# Substitutions in a nanobody directed at a bacterial methyltransferase domain-containing protein

Target, a bacterial methyltransferase domain-containing protein: MWENRFATSPDYVFGTAPAQFMVDHRDHLIKGATALAVADGEGRNSVYMAEQGMDVTALEFAPSAIARAHKLASERGVSVEFLQRDIMNEPWPARTYDLVAGIFIQFVGPDGRRQQFQRMKDATKPGGLVMLHGYRPEQLDYGTGGPPNAENMYTEVILRAAFVGWDILVLKEYDREVQEGRGHSGMSALIDLIARKPA

Starting nanobody (numbered sequentially, not by an antibody scheme): EVQLVESGGGLVQPGGSLTLSCAASGSTIRGILAAWYRQAPGKKRELVAGITIDGGTDYMDSVKGRFTISRDNAKNSVYLQMNSLRAEDTAVYYCAASVGLTGRLGYWGQGTLVTVSS

Backbone model:
């Protein structure tokens, strides 16, 4: 049953299953808590958070991706507030959230990343979490996708510096074969961050 | 359905030039990540050039100064201008693009062959 629920569809580039990072840390996806999914794409992660009982808002710019996200939420019987936003140049919702997640959001260079991270921090409640999952520069050696610039990617040093003063719960570098949907897959150089905002 | 179709490959002499094109259909490439990769026989696929959502470009060291990536939103296309071609540039070239604002390259073309030979 769960395999069919997460089965790859021709319409979904990365499939309908959440990133494994979200599954591995699902104990942070607290029923009744609020979540913001930044650059949500086709909804696979926001829908998963909603399936855990979270009150989820998702930001994405591409109309076709948002449309597929709505369809996924409907098929899974969950509600997500999908907002079309230029994440860099338009206002984010005025509220704050218990959890702010950025899964593969490395589409800007260092200056844009600083702005993106600051907006994520501002959107996080005191005591709330930021969850980040993305590529390390070693990804360029694999040729399996990801940002074309090393400087867009994350290192342990970059993430520690970006979240100085936060309580780092997880900061982990690893390689994993990623097979998601009809998109290109293979070995990936990955890094995770889970950080708690000071009270 | 989103598709990326590469064209412009072919046989060229050392020192020559080619322009590769990557036409997207089913989705806009405006404001997304796009990249060119290449794979020669017996070698791993390698990133050649990329263009980020904010317009930044980057290149592998061996092609810097010879190759230029660009994007034409009106034609929904990405280009790779290849000048001063060398035998070592022989490969199948693949276009890749992100899905929306995600930082993953999820759309891939089927490739176009470039052969640099006298």
């Amino acid at each position: 049953m769960w395999e069919n629920r997460f089965a790859t569809s021709p319409d979904y580039v990365f499939g309908t299953a959440p990133a494994q990072f979200m599954v591995d840390h699902r104990d942070h996806l607290i029923k009744g808590a609020t979540a913001l999914a930044v650059a949500d794409g086709e909804g696979r992660n926001s829908v998963y958070m909603a399936e855990q009982g979270m009150d989820v808002t998702a930001l994405e710019f591409a109309p076709s991706a948002i449309a597929r996200a709505h369809k996924l939420a409907s098929e899974r019987g969950v509600s997500v507030e999908f907002l079309q936003r230029d994440i860099m140049n338009e206002p984010w919702p005025a509220r704050t959230y218990d959890l702010v997640a950025g899964i593969f959001i490395q589409f800007v260079g260092p200056d844009g990343r600083r702005q993106q991270f600051q907006r994520m921090k501002d959107a996080t409640k005191p005591g709330g979490l930021v969850m980040l999952h993305g590529y390390r520069p070693e990804q360029l050696d694999y040729g399996t996708g990801g940002p074309p610039n090393a400087e867009n990617m994350y290192t342990e040093v970059i993430l520690r510096a970006a979240f100085v003063g936060w309580d780092i719960l997880v900061l982990k570098e690893y390689d994993r074969e990623v097979q998601e949907g009809r998109g290109h897959s293979g070995m990936s150089a990955l890094i995770d961050l889970i950080a708690r905002k000071p009270a | 359905e989103v598709q990326l179709v590469e064209s412009g490959g072919g046989l060229v002499q050392p020192g020559g030039s080619l322009t590769l094109s990557c036409a997207a259909s089913g989705s806009t490439i405006r404001g997304i990540l796009a990249a060119w990769y290449r794979q020669a026989p017996g070698k791993k696929r390698e990133l050649v050039a990329g263009i980020t959502i904010d317009g930044g470009t980057d290149y592998m060291d061996s092609v810097k100064g010879r190759f230029t990536i660009s994007r034409d939103n009106a034609k929904n296309s990405v280009y790779l201008q290849m000048n001063s071609l060398r035998a070592e540039d022989t490969a199948v070239y693949y276009c890749a693009a992100s899905v929306g604002l995600t930082g993953r390259l999820g759309y891939w073309g089927q490739g176009t062959l470039v052969t640099v030979s006298s």

All structures and binding effects described here came from computational prediction, not from experiment.

## 1. Design D54R + Y107M

With D54R in CDR2 and Y107M in CDR3, computed binding fell sharply, and the starting design remained the incumbent. Binder Asp54 had grazed target Phe107, Val108 and Gly109, while binder Tyr107 had packed against target Val13 and hydrogen-bonded to Arg68. Methionine lacks tyrosine's ring and hydroxyl, but the complex could not be modelled reliably, and neither substitution could be blamed alone.

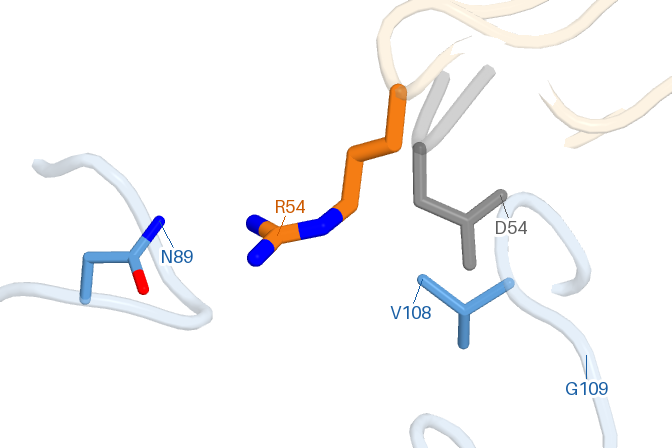
D54R laid onto the incumbent's pose, with the old side chain in gray, the new one in orange, and target Asn89, Val108 and Gly109 in blue. In every panel, a dashed line is a polar contact in that particular model; the text goes by what most predictions agree on, which may be fewer bonds.

## 2. Design T52S

The CDR2 substitution T52S outperformed the incumbent in silico and was carried forward. Threonine had only brushed target Phe107, Asn149 and Asn152, whereas serine hydrogen-bonded to Asn152 and the Phe107 backbone. Removing the methyl group may have let the hydroxyl approach these partners. Elsewhere, binder Arg45 gained a hydrogen bond to the target Gly143 backbone, and binder Val99 lost its packing.

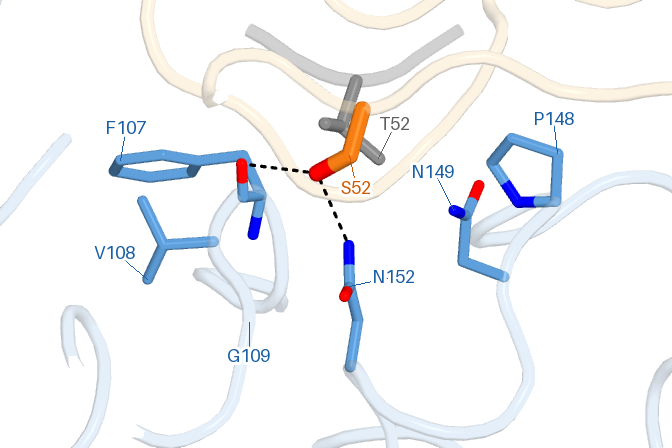
T52S beside target Phe107, Asn149 and Asn152.

## 3. Design S52N + G103F

Combining S52N with G103F in CDR3 sent computed binding far down. In the incumbent, Ser52 had bonded to target Phe107 and Asn152, and Gly103 had formed a main-chain hydrogen bond with target Phe104. No dependable binding mode emerged, and either larger side chain could have been responsible.

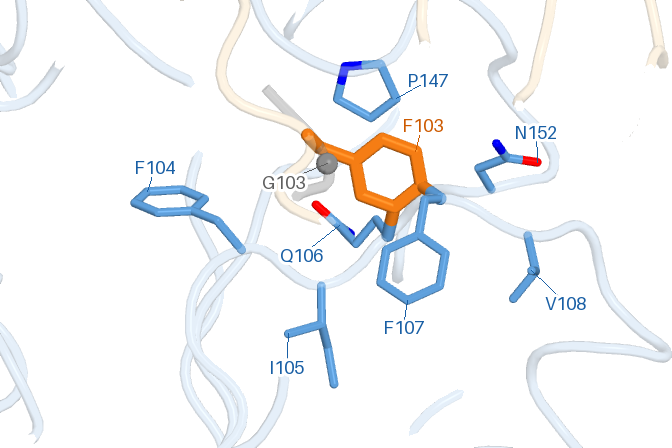
G103F with target Phe104, Ile105, Gln106 and Phe107.

## 4. Design G103I

G103I alone underperformed the incumbent in silico by a wide margin. The nanobody could not be placed with confidence. A branched side chain probably obstructed the close approach that had let binder Gly103 bond to the backbone of target Phe104.

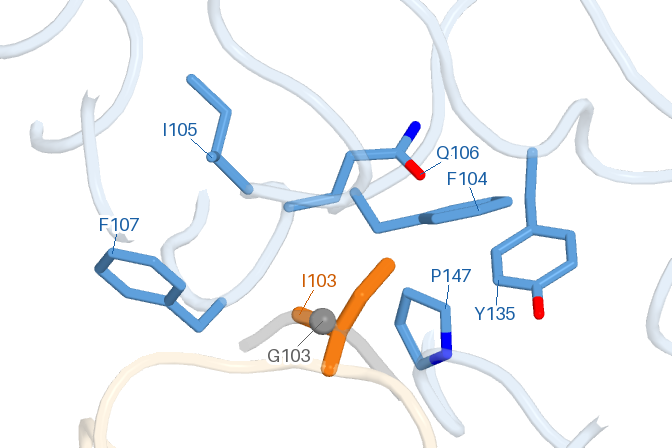
G103I with target Phe104, Gln106, Phe107 and Tyr135.

## 5. Design G103M

Computed binding also dropped steeply with G103M. Methionine is unbranched and flexible, yet it too gave no reliable complex, suggesting that the difficulty beside target Phe104 went beyond branching.

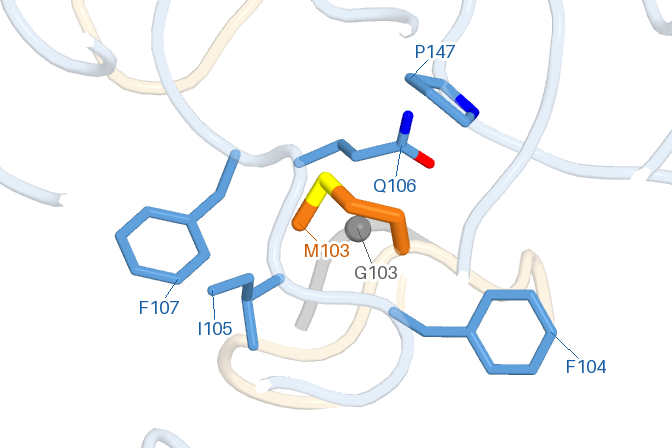
G103M near target Phe104, Phe107 and Pro147.

## 6. Design S27D

S27D in CDR1 left computed binding about level and was not kept. Ser27 had no steady target contact, whereas aspartate rested against target Ser64 and hydrogen-bonded to its side chain and backbone. Binder Leu33 and Val99 gained packing, but binder Lys44, Arg45 and Ser52 lost hydrogen bonds to the target backbone, so gains and losses may have cancelled.

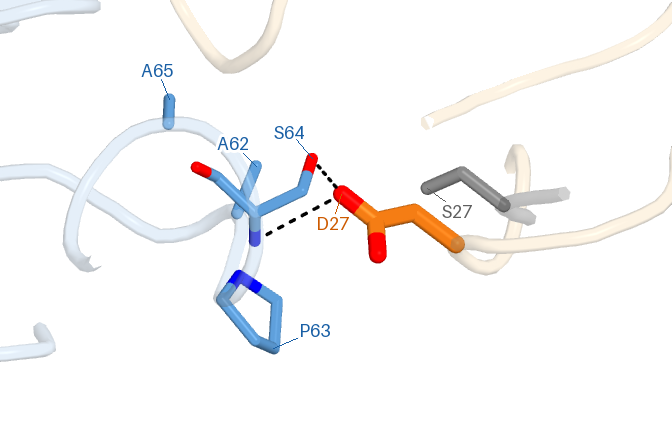
S27D beside target Ala62, Pro63, Ser64 and Ala65.

## 7. Design R104M

The CDR3 substitution R104M lowered computed binding. Arginine had lain against target Phe14, Phe104 and Tyr135 and formed a salt bridge with Glu180, despite the nearby positive charge of target Arg44. Methionine packed against target Phe14, Phe104 and His184 but could not pair with Glu180, a plausible cause of the decline. Binder Lys44 and Ser52 also lost hydrogen bonds.

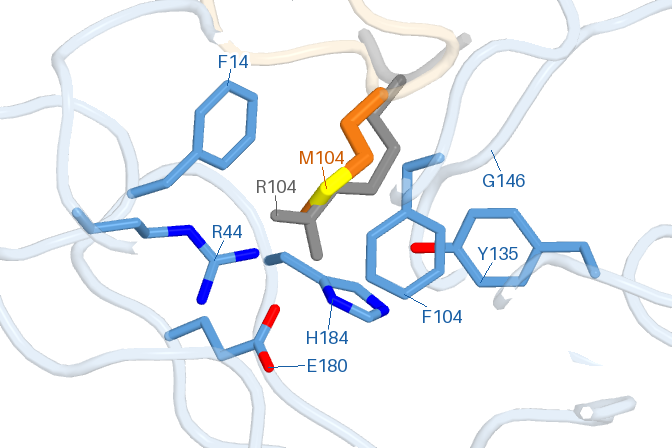
R104M among target Phe14, Arg44, Phe104, Tyr135, Glu180 and His184.

## 8. Design G103R

With G103R, the nanobody greatly underperformed the incumbent in silico. Its placement was again uncertain. A charged side chain had now fared like the hydrophobic ones, implying that the backbone contact with target Phe104 depended on glycine's small size or conformational freedom.

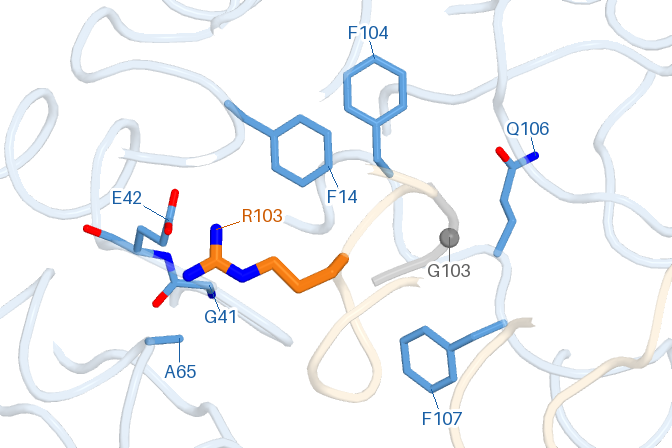
G103R laid onto the incumbent's pose, with target Phe14, Glu42, Phe104 and Phe107.

## 9. Design L101E

L101E in CDR3 made little difference to computed binding, and the incumbent stood. Leucine had contacted target Ala39, Glu60, Phe61, Ile87 and Phe107, with its backbone hydrogen-bonded to Glu60. Glutamate packed against target Phe61, Asp86 and Phe107 and bonded to the Ile87 backbone. That bond may have offset the lost contacts and the like charge of Asp86.

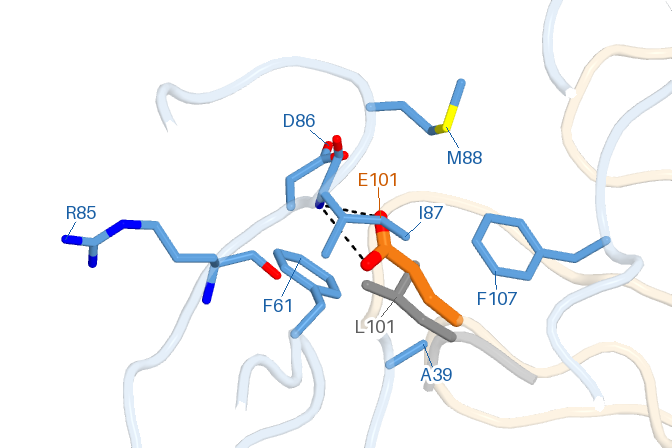
L101E among target Phe61, Asp86, Ile87 and Phe107.

## 10. Design I53A + L101M

Together, I53A in CDR2 and L101M raised computed binding greatly, and this design became the incumbent. Ala53 kept isoleucine's backbone hydrogen bond and packing with target Phe107 but gave up Val108. Met101 preserved leucine's contacts and also reached target Asp86.

Binder Thr28, Leu33 and Val99 gained packing against target Phe61, Pro147 and Val13, respectively, while binder Lys44, Arg45 and Ser52 lost bonds to the target backbone. A smaller residue at 53 and a longer, more pliable one at 101 may have let the loops settle better, but neither substitution was tried alone.

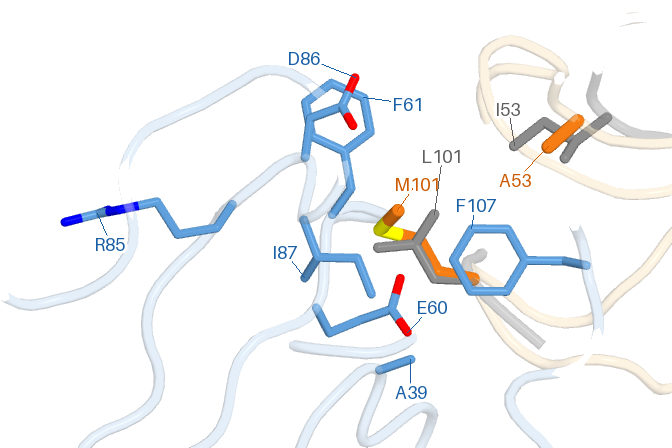
L101M and I53A with target Glu60, Phe61, Asp86, Ile87 and Phe107.

## 11. Design G50R + D58I

The CDR2 pair G50R and D58I brought computed binding down sharply. Gly50 had scarcely met target Pro148 and Asn149; arginine packed against both and hydrogen-bonded to Asn149, which Ile58 contacted as aspartate had. However, binder Leu33, Ala35 and Gly56 lost their respective contacts with target Phe107, Pro148 and Asn149. Added bulk may have displaced this target loop, although the two substitutions were not separated.

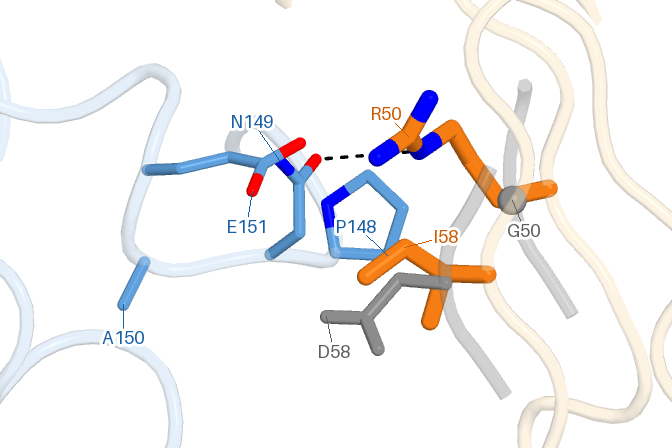
G50R and D58I beside target Pro148, Asn149, Ala150 and Glu151.

## 12. Design G26N

G26N in CDR1 roughly matched the incumbent in silico and was set aside. Glycine had no persistent target contact, and asparagine only skimmed target Ser64, consistent with a peripheral position. New packing between binder Arg30 and target Asp86 brought no evident benefit.

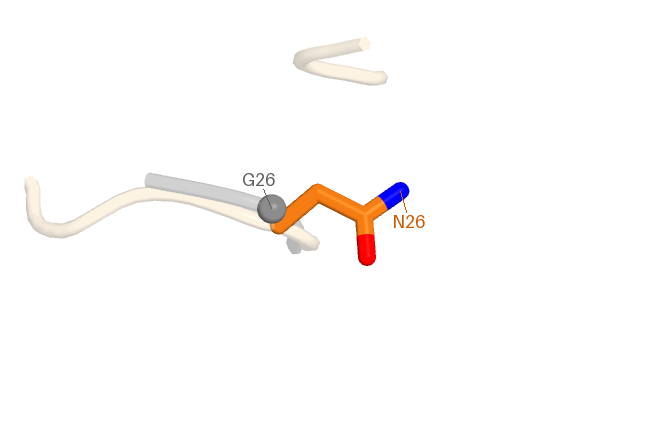
G26N, with no target residue close enough to be drawn.

## 13. Design L33M

Computed binding held steady with L33M in CDR1, so leucine stayed. Both side chains lay against target Phe107, Pro147 and Pro148, suggesting that this nonpolar patch accepted either similarly sized hydrophobic residue. Binder Thr28 and Leu105 lost packing at no apparent cost.

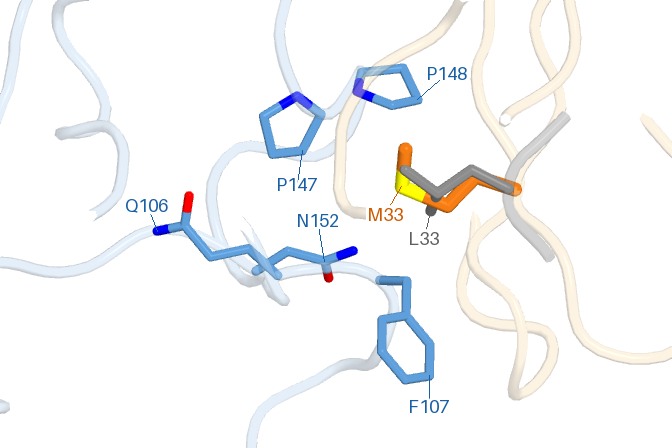
L33M with target Phe107, Pro147 and Pro148.

## 14. Design R104S

R104S underperformed the incumbent in silico. Serine retained contact with target Phe14 and both touched and hydrogen-bonded to His184. It lacked arginine's packing against target Phe104 and Tyr135, its hydrogen bond to Tyr135 and its salt bridge with Glu180. Taken with R104M, this suggested that the site favored length and positive charge together.

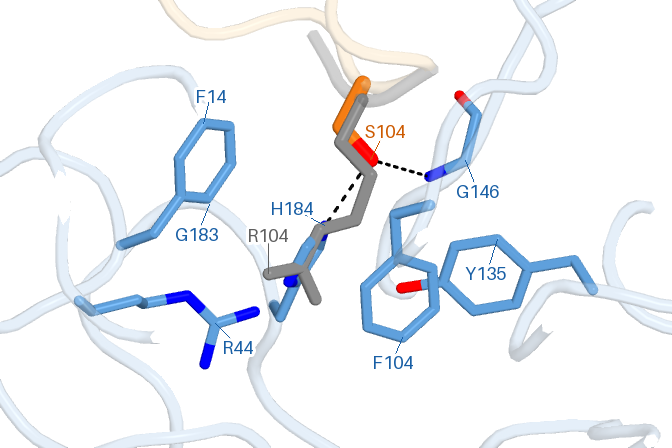
R104S among target Phe14, Phe104, Tyr135 and His184.

## 15. Design D58N + G100N

When D58N in CDR2 was paired with G100N in CDR3, computed binding went down. Asn58 still contacted target Asn149 and added a hydrogen bond to the Pro148 backbone. Asn100 packed against and bonded to target Glu60, which glycine had only grazed. Binder Thr102 and Arg104 also gained contacts, but binder Val99 lost its packing against target Val13, Phe14 and Glu42. Because the same loss had accompanied the favorable T52S, the contacts did not clearly explain the decline.

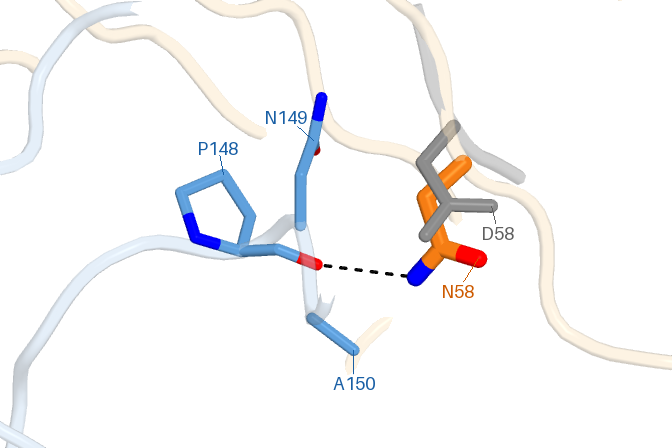
D58N beside target Pro148, Asn149 and Ala150.

## 16. Design S27F

S27F performed on a par with the incumbent in silico and was not adopted. Serine had lightly touched target Ala62 and Ser64, and the phenylalanine ring found no lasting partner. Binder Leu105 and Tyr107 lost some packing. As with S27D, the position appeared to matter little.

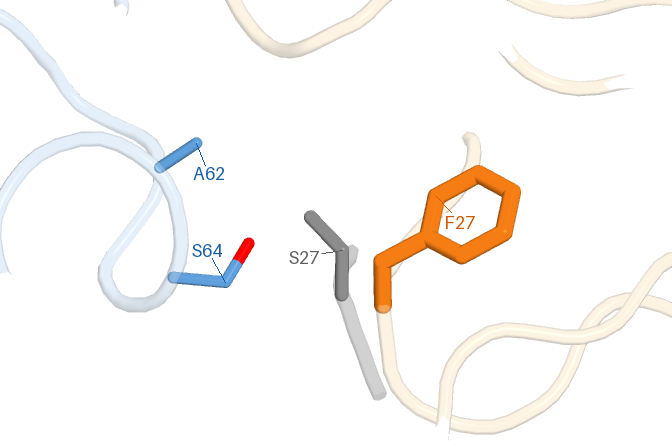
S27F near target Ala62 and Ser64.

## 17. Design T102S

Computed binding went up with T102S in CDR3, and the substitution was kept. Threonine had made glancing contact with target Phe14, Ala39, Gly41, Phe104 and Phe107; serine brushed only the last two, and binder Leu105 lost its packing against target Pro148. These contacts did not explain the gain, though removing a methyl group might have eased crowding.

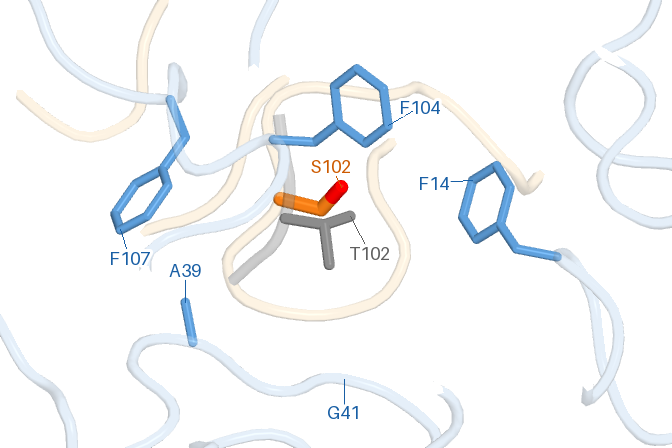
T102S among target Phe14, Ala39, Gly41, Phe104 and Phe107.

## Final design and target preferences

The best design carried T52S, I53A, L101M and T102S. It far outperformed the starting nanobody in silico, and its interface was predicted with confidence.

Final sequence: EVQLVESGGGLVQPGGSLTLSCAASGSTIRGILAAWYRQAPGKKRELVAGISADGGTDYMDSVKGRFTISRDNAKNSVYLQMNSLRAEDTAVYYCAASVGMSGRLGYWGQGTLVTVSS

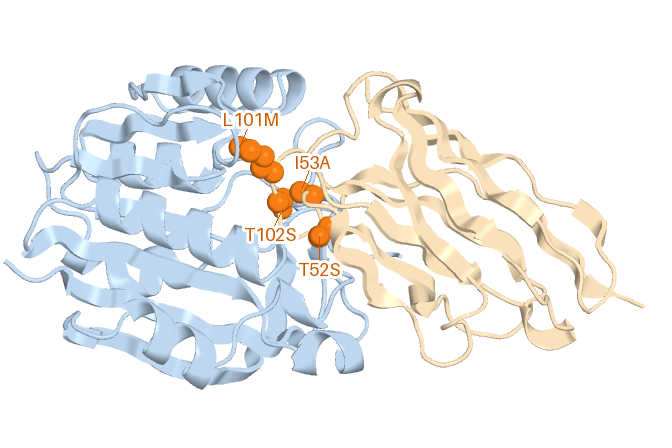
The final complex, with the target in pale blue, the binder in pale orange and the side chains that differ from the start as orange spheres.

The predictions favored an interface centered on CDR3. Binder Met101 supplied a flexible hydrophobic chain among target Phe61, Ile87 and Phe107. Binder Gly103 made a backbone bond with target Phe104, and binder Arg104 reached across aromatic residues to target Glu180. Around this core, the predictions favored small serines at binder positions 52 and 102, and alanine at 53 when paired with Met101. Leucine or methionine at binder position 33 covered target Phe107, Pro147 and Pro148, while binder Tyr107 engaged target Val13 and Arg68.

The predictions argued against bulky residues at binder position 103 and neutral replacements for Arg104. They also disfavored the pairs D54R + Y107M, G50R + D58I and D58N + G100N. Substitutions at peripheral binder positions 26 and 27 offered no computed advantage, and a new hydrogen bond did not by itself ensure stronger predicted binding.